# A minibinder against a bacterial ferritin-like diiron domain-containing protein

The target was a bacterial ferritin-like diiron domain-containing protein.

Target sequence: MKRKGAQIVDIKIDELIRDLNSALAAEALAAYRYKLLSKMASGINSEPIAKIFEEMSDHEWKHVSSFMERILQLEGTPITNTSDWPKYSYSTYKEPPKDPSDLEKMIRDSIEDERAAIEFYNNLYKKTQHTDPVTALMVQEILADEVEDEDKLLRLLGE

Starting binder sequence: MKTKREAFEEMAESLARNMEASTDAEEREFLLWFIGHFADESPAIAARYEELKRGYDEWLRRQ

Computed backbone of the complex, before any changes:
């Protein structure tokens, strides 16, 4: 290991890189899925909902970039083969609803995904807060984004 | 050790393979549009996107 910034990390580096790649894969699937939902959404109220999904996709893609950067800083290898996304992701990819006008199901499925992300990042923060403060800081910022996204989706449902 | 740019280039190429393997025009168009989202990560991806777009237009004419 050549980088001082990687040498100071006080956690099993292979285990951390595995968790970061699992997050990268889940974020990439979410970005892909939200883009697909933004294109599929149809019906009388679909335009504002499609716009929200597009914005969420853009945010998830920024998270992919953050995880990729951190893995490289730790001298790891980020996942780049899209067939590996479902294999390494901490969450299961949900197919979009067959009915593209079922906006409520799109939103509720997405809330489930945001909640899985909140749980994963809360756990990753606890693992890193005393062992890798650089990763912990990044994870705090991403966790806050996921909490904001869950709140936004719940407000769409009036909840 | 690869760079962030190289990692995104590999990911874009992985999506391009999925696009070129698809027989569904809507899926191909979606994947092309999604790959275009990466163009800011690398000049090579921007160039690849334009190549894929031309290939998609050719593929459509043969359908």
């Amino acid at each position: 290991m050549k980088r001082k910034g990687a040498q100071i990390v006080d956690i099993k580096i292979d285990e951390l890189i595995r968790d970061l790649n699992s997050a990268l894969a889940a974020e990439a699937l979410a970005a892909y899925r939200y883009k697909l939902l933004s294109k599929m959404a149809s019906g009388i109220n679909s335009e504002p909902i499609a716009k929200i999904f597009e914005e969420m996709s853009d945010h998830e893609w920024k998270h992919v970039s953050s995880f990729m950067e951190r893995i490289l800083q730790l001298e790891g290898t980020p996942i780049t083969n899209t067939s590996d996304w479902p294999k390494y992701s901490y969450s299961t990819y949900k197919e979009p609803p067959k009915d593209p006008s079922d906006l409520e199901k799109m939103i509720r499925d997405s809330i489930e995904d945001e909640r899985a992300a909140i749980e994963f990042y809360n756990n990753l923060y606890k693992k890193t807060q005393h062992t890798d403060p650089v990763t912990a800081l990044m994870v705090q910022e991403i966790l806050a984004d996921e909490v904001e996204d869950e709140d936004k989706l719940l407000r769409l449902l009036g909840e | 050790m690869k760079t962030k740019r190289e990692a995104f280039e590999e990911m874009a190429e992985s999506l391009a393979r999925n696009m070129e393997a698809s027989t569904d025009a809507e899926e191909r168009e979606f994947l092309l549009w999604f790959i275009g989202h990466f163009a800011d990560e690398s000049p090579a991806i921007a160039a690849r996107y334009e190549e894929l777009k031309r290939g998609y237009d050719e593929w459509l004419r043969r359908q």

All structures and binding changes described here were predicted by computer, and none was measured.

## 1. A7→M

Owing to A7→M, the complex was predicted to weaken. Binder A7, in the first helix, had rested against target M68. With methionine there, the model could not place the binder reliably, so the new contacts are unknown. The long side chain may have been hard to fit where the helix lay close to the target. The starting design was retained.

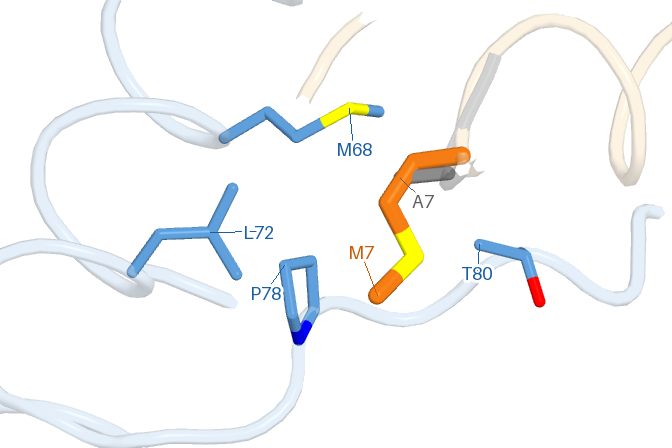
A7→M near target M68, L72, P78 and T80, with the old side chain in gray, the new one in orange and target residues in blue. The close-ups each come from a single predicted structure, whose polar contacts are dashed; the text counts only contacts that most of the models share.

## 2. F30→V

Under F30→V, predicted affinity for the target went up. Binder F30, in the second helix, had lain across target Y32, K35, L36 and K39. Valine reached all of these except K39. In the first helix, binder M11 gained contact with target M68, while F8 and M11 left target W61 and K4 lost its hydrogen bond to target S65.

A smaller hydrophobic group may have let the helices settle more comfortably, although the contacts alone did not account for the gain. This mutant became the best design so far.

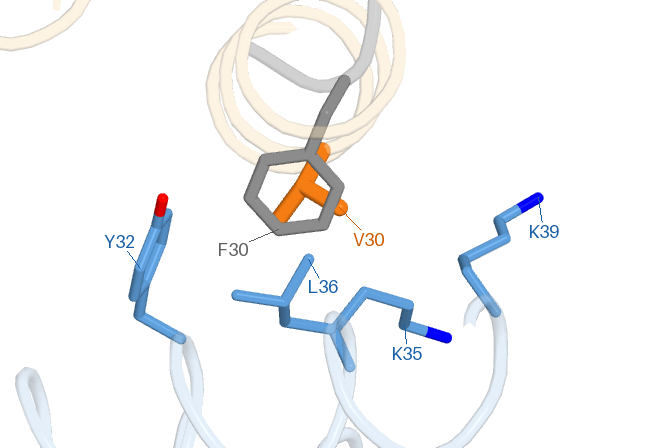
F30→V beside target Y32, K35, L36 and K39.

## 3. E10→N

The predicted outcome for E10→N, compared with the best design so far, was a wash. Binder E10, in the first helix, had both touched and hydrogen-bonded to T80 in a target loop. The shorter, neutral asparagine kept the touch without the bond, and binder M1 also left target E75. The hydrogen bond apparently added little, as is common when water can take the partner's place. E10 was kept.

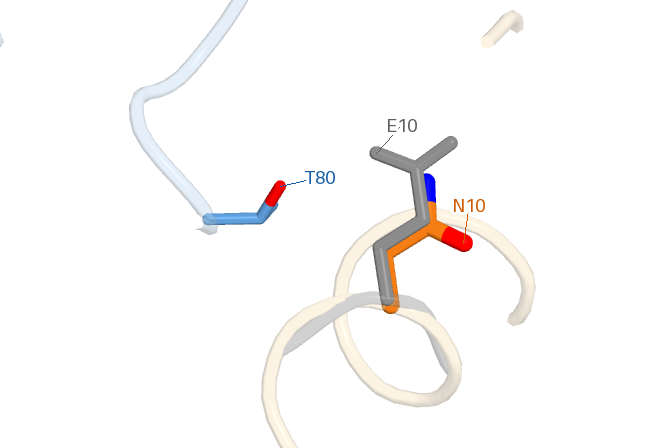
E10→N beside target T80.

## 4. E29→D

In the model, E29→D left the binder about as sticky toward the target as before. Binder E29, in the second helix, had leaned on target K39 and formed a salt bridge with it. Aspartate did both despite being a carbon shorter, probably because a flexible lysine can adjust to meet either acid. The substitution was not carried forward.

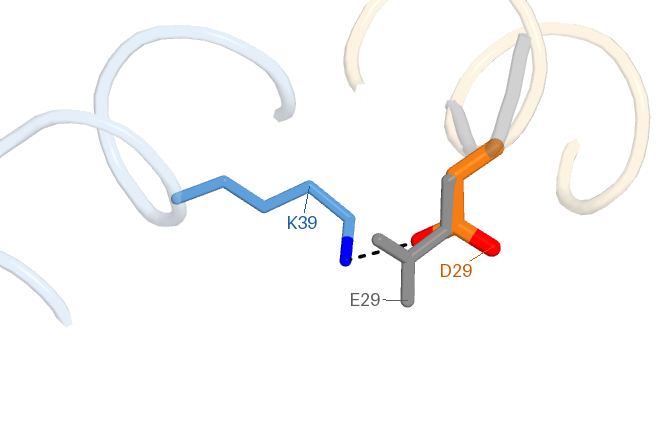
E29→D beside target K39.

## 5. M1→V

When the binder underwent M1→V, its complex was expected to form about as readily. Binder M1, in the loop at the start of the chain, had lain against target E75, whereas valine only grazed target R3. Chain ends are often mobile, which may explain why this contact mattered so little. M1 stayed.

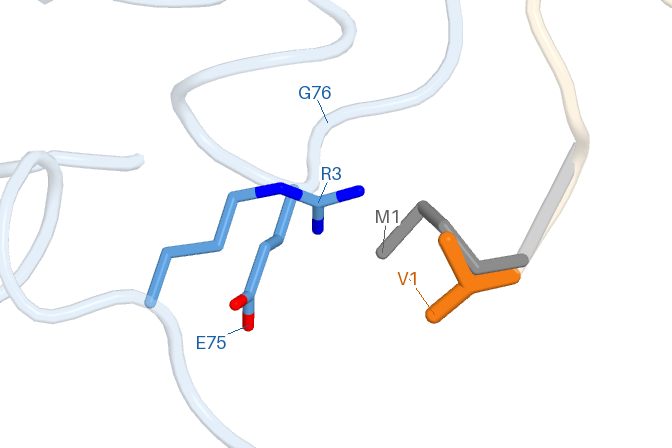
M1→V near target R3, E75 and G76.

## 6. S14→Q

The model estimated that S14→Q diminished binding. Binder S14, in the first helix, had hydrogen-bonded to target N81 and T82, including the backbone of T82. Glutamine touched both residues but bonded to neither, and a new contact between binder M1 and target R3 did not compensate.

Glutamine is polar too, so the likely problem was reach: its amide sits too far out to serve a partner that serine meets at close range. S14 was retained.

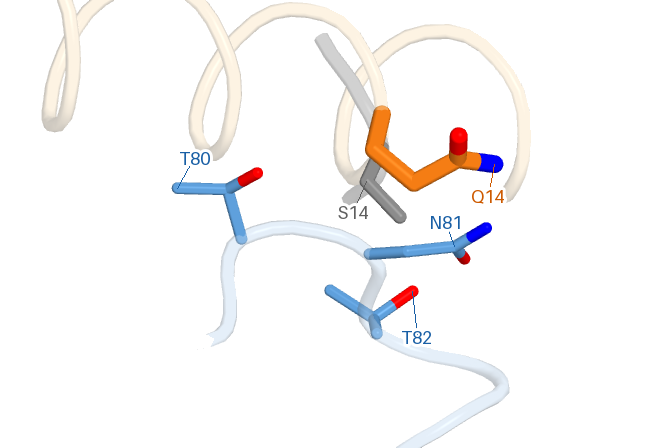
S14→Q beside target T80, N81 and T82.

## 7. A7→V

Owing to A7→V, the modelled complex strengthened. Where binder A7 had touched only target M68, valine nestled among M68, L72, P78 and T80. Elsewhere, binder K4 met target E69, L15 met target W61, and E27 formed a hydrogen bond to target Y32.

Read alongside the methionine mutant, this suggested a shallow hydrophobic hollow that alanine underfilled and a long side chain overran. Compact, branched valine seemed to match it. The best design so far now carried F30→V + A7→V.

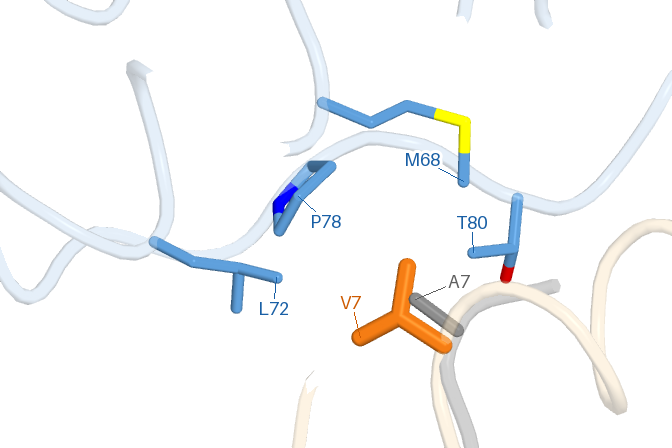
A7→V among target M68, L72, P78 and T80.

## 8. L31→F

Under L31→F, computed affinity rose. Binder position 31, in the second helix, contacted target Y32 both before and after. Binder W33 gained contact with target D58, while E29 eased away from target K39 and F34 from target K35.

Since the partner at position 31 was unchanged, the benefit may have come from the quality of the contact, an aromatic ring offering tyrosine a broader surface than leucine does. F31 joined V7 and V30 in the best design so far.

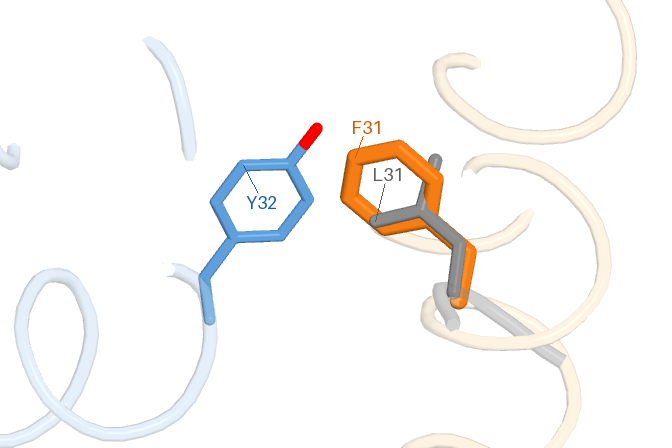
L31→F beside target Y32.

## 9. M11→L

For M11→L, the predicted result was neither a gain nor a loss. Binder M11, in the first helix, had sat among target W61, V64, M68 and T80. Leucine fell short of V64 but kept the others, and the bond from binder E27 to target Y32 disappeared. This largely nonpolar site seemed to accept either hydrophobic side chain of similar volume. M11 was kept.

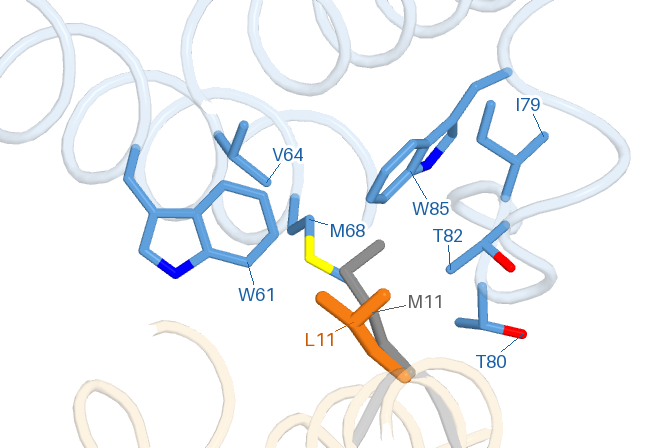
M11→L near target W61, V64, M68, T80 and W85.

## 10. L15→H

L15→H rendered the binder far less sticky toward the target in the prediction. Binder L15, in the first helix, had been tucked against target W61, T82 and W85. Histidine kept T82 and W85 but lost W61. Binder F8, M11 and E26 also lost contact with target S65, V64 and K39 respectively, though E29 and V30 made small gains along the second helix.

Histidine's polar nitrogens are costly to bury without hydrogen-bonding partners, so it was probably ill suited to a site flanked by tryptophans. L15 stayed.

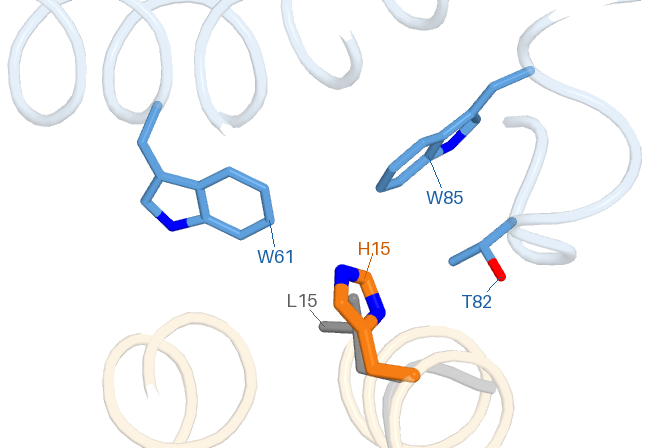
L15→H beside target W61, T82 and W85.

## 11. F38→I

With F38→I in the binder, the complex was expected to form much less readily. Binder F38, in the second helix, had rested on target W61, and isoleucine still touched it. Farther away, binder M11 lost target V64, E26 lost target K39, and E27 lost its bond to target Y32.

These changes did not clearly explain so large a drop. The flat ring may have fitted the tryptophan, or supported the binder's own fold, in a way that branched isoleucine could not. F38 was retained.

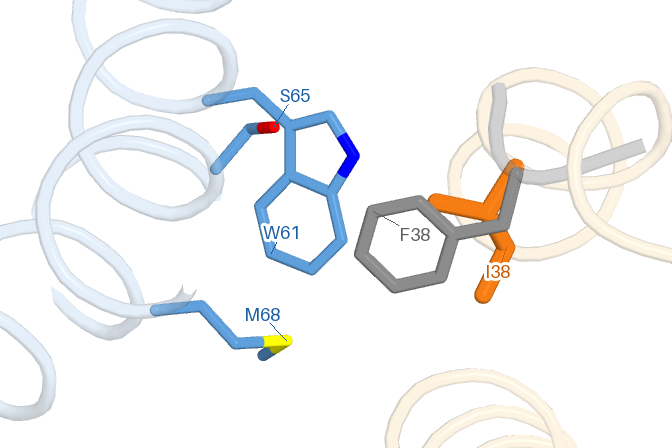
F38→I near target W61, S65 and M68.

## 12. W33→E

The model estimated that W33→E boosted binding. Binder W33, in the second helix, had spread over target K35, D58 and W61. Glutamate replaced that packing with salt bridges to target K35 and K39, although it also came close to the like charge of target E54. Nearby, binder E29 and V30 made contact with target K39 and L36 respectively.

Pairing with the lysines apparently outweighed both the lost aromatic surface and any repulsion. The best design so far now carried F30→V + A7→V + L31→F + W33→E.

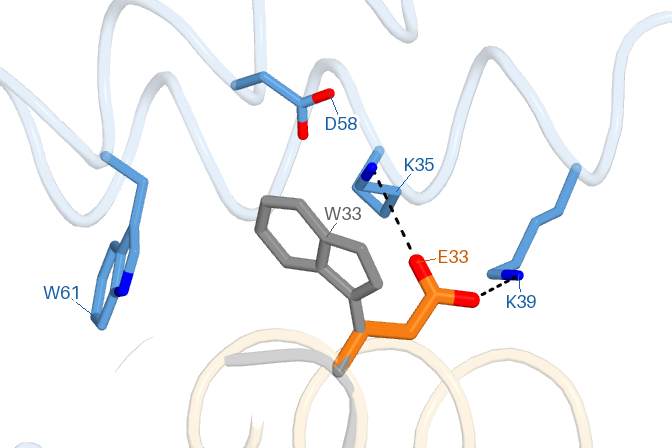
W33→E near target K35, K39, D58 and W61.

## 13. F34→Y

Owing to F34→Y, the predicted complex weakened sharply. Binder F34, in the second helix, had been enclosed by target A31, Y32, K35 and W61, with a backbone hydrogen bond to W61. Tyrosine kept those neighbours and formed hydrogen bonds to target S57 and the backbone of A31 and Y32. However, the bond to W61 was gone, and binder E29 and V30 lost contact with target K39 and L36.

New hydrogen bonds were thus no guarantee of a better prediction. In a snug pocket, the hydroxyl may have displaced the ring or cost more to strip of water than its bonds repaid. F34 was kept.

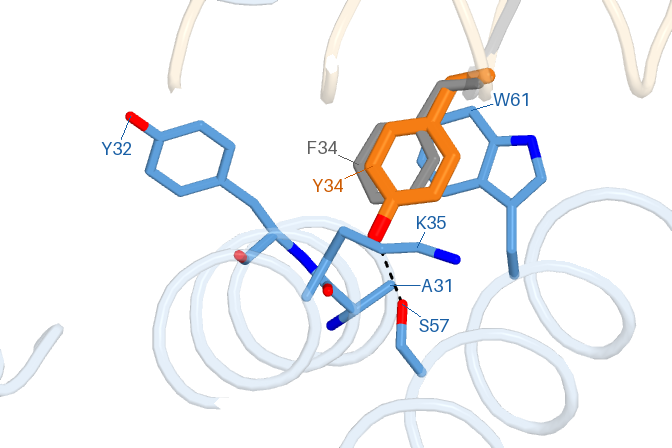
F34→Y among target A31, Y32, K35, S57 and W61.

## 14. E26→L

Under E26→L, predicted affinity held steady. Binder E26, early in the second helix, had touched target K39, and leucine reached target L36 as well. The added hydrophobic contact brought no clear benefit, perhaps because it lay at the exposed rim of the interface or was offset by losing an acid near a lysine. E26 stayed.

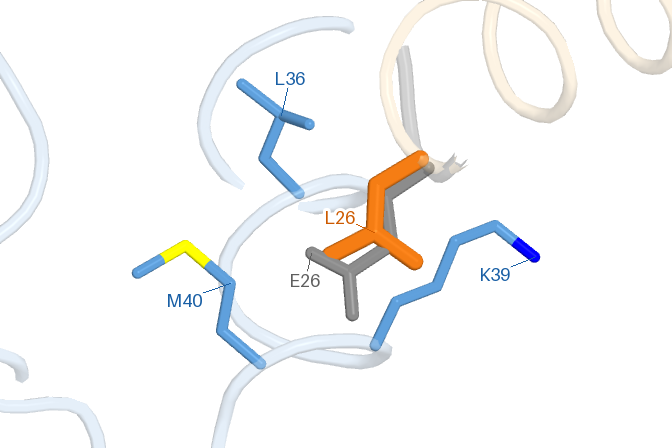
E26→L near target L36, K39 and M40.

## 15. F34→I

The computed outcome for F34→I, against the best design so far, was a loss. Isoleucine at binder position 34 touched target Y32 and W61 but gave up phenylalanine's contacts with A31 and K35, along with the backbone bond to W61. Binder K4, E26 and E27 also lost their interactions with target E69, K39 and Y32 respectively.

The drop was milder than with tyrosine. Together, these mutants suggested a pocket fitted closely to phenylalanine, which isoleucine underfilled and in which a hydroxyl was unwelcome. F34 was again retained.

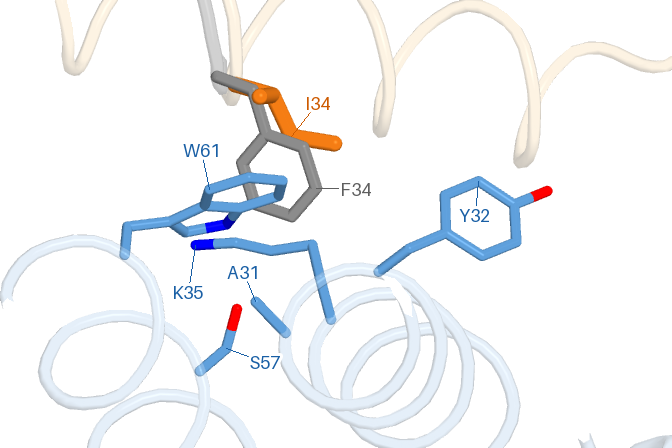
F34→I among target A31, Y32, K35, S57 and W61.

## 16. F31→Y

As modelled, F31→Y made the binder no more or less sticky toward the target. Either ring at binder position 31 lay against target Y32, though the mutant lost the bond from binder E27 to that residue. Unlike at position 34, the hydroxyl was tolerated, probably because it could face water. The result fitted the idea that the aromatic ring was what had improved on leucine. F31 was kept.

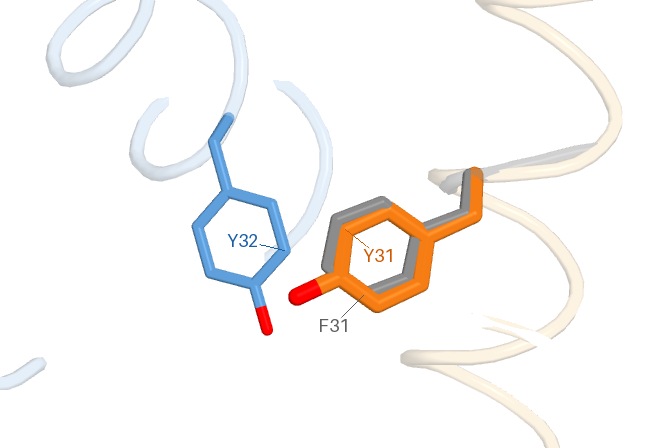
F31→Y beside target Y32.

## 17. S14→D

When the binder underwent S14→D, the complex was predicted to form about as readily. Aspartate kept serine's hydrogen bonds to target T82, including its backbone, but merely touched N81. Among other shifts, binder H37 gained a hydrogen bond to target D58, while V7 lost target M68 and T80, and L15 lost target T82.

Set against glutamine, this suggested that position 14 needed a short polar side chain able to bond to T82. The substitution offered no advantage, and S14 stayed.

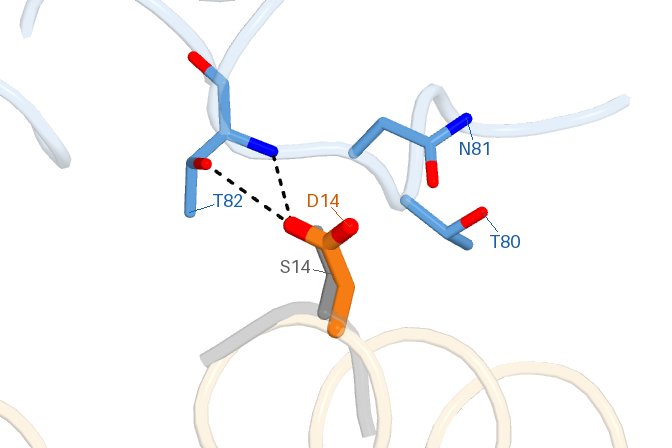
S14→D beside target T80, N81 and T82.

## 18. F8→M

The model estimated that F8→M did not appreciably change binding. Binder F8, in the first helix, had covered target S65 and M68, and methionine kept only M68. Binder M11 and F38 gained contact with target W85 and M68 respectively, while K4 and E27 lost target E69 and Y32. A ring seemed unnecessary here, perhaps because neighbouring hydrophobic residues could compensate. F8 was retained.

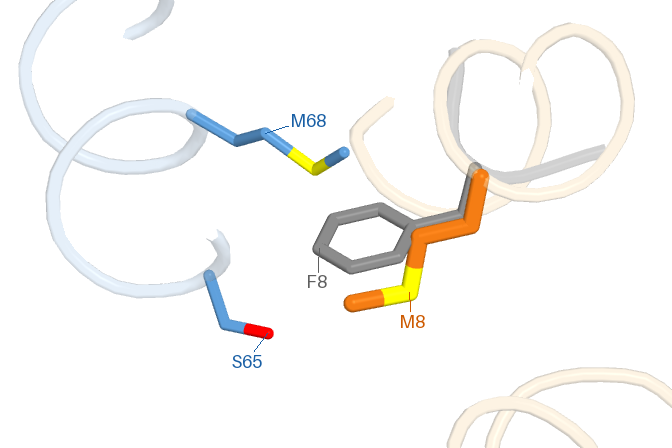
F8→M beside target S65 and M68.

## The best design overall

The best design was the twelfth mutant, carrying A7→V + F30→V + L31→F + W33→E. It was predicted to bind far better than the starting design, and its interface was modelled with confidence.

Final binder sequence: MKTKREVFEEMAESLARNMEASTDAEEREVFLEFIGHFADESPAIAARYEELKRGYDEWLRRQ

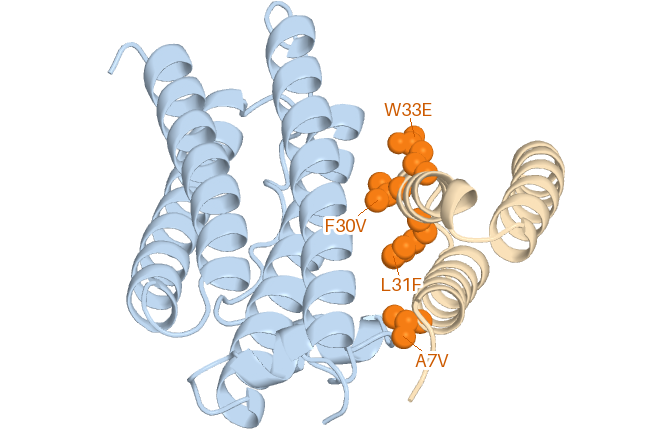
The whole final complex, with the target in pale blue, the binder in pale orange and the side chains that differ from the start as orange spheres.

## What this target wants from a binder

The predictions favored a hydrophobic centre around target W61, supplied by binder M11, L15, F34 and F38. Phenylalanine was preferred at positions 34 and 38 and leucine at 15, while position 11 accepted methionine or leucine. Around this centre, they favored compact valines at position 7, in the hollow beside target M68 and L72, and at position 30, against target Y32 and L36. Position 31 did best with an aromatic ring facing target Y32.

Among polar contacts, the predictions favored serine or aspartate at binder position 14 to bond with target T82, and glutamate at 33 to pair with target K35 and K39. Binder positions 1, 8, 10, 26 and 29 tolerated the substitutions tried. The changes to avoid, by these predictions, were long side chains at 7 and 14, polar groups in the centre at 15 and 34, and isoleucine in place of the rings at 34 and 38.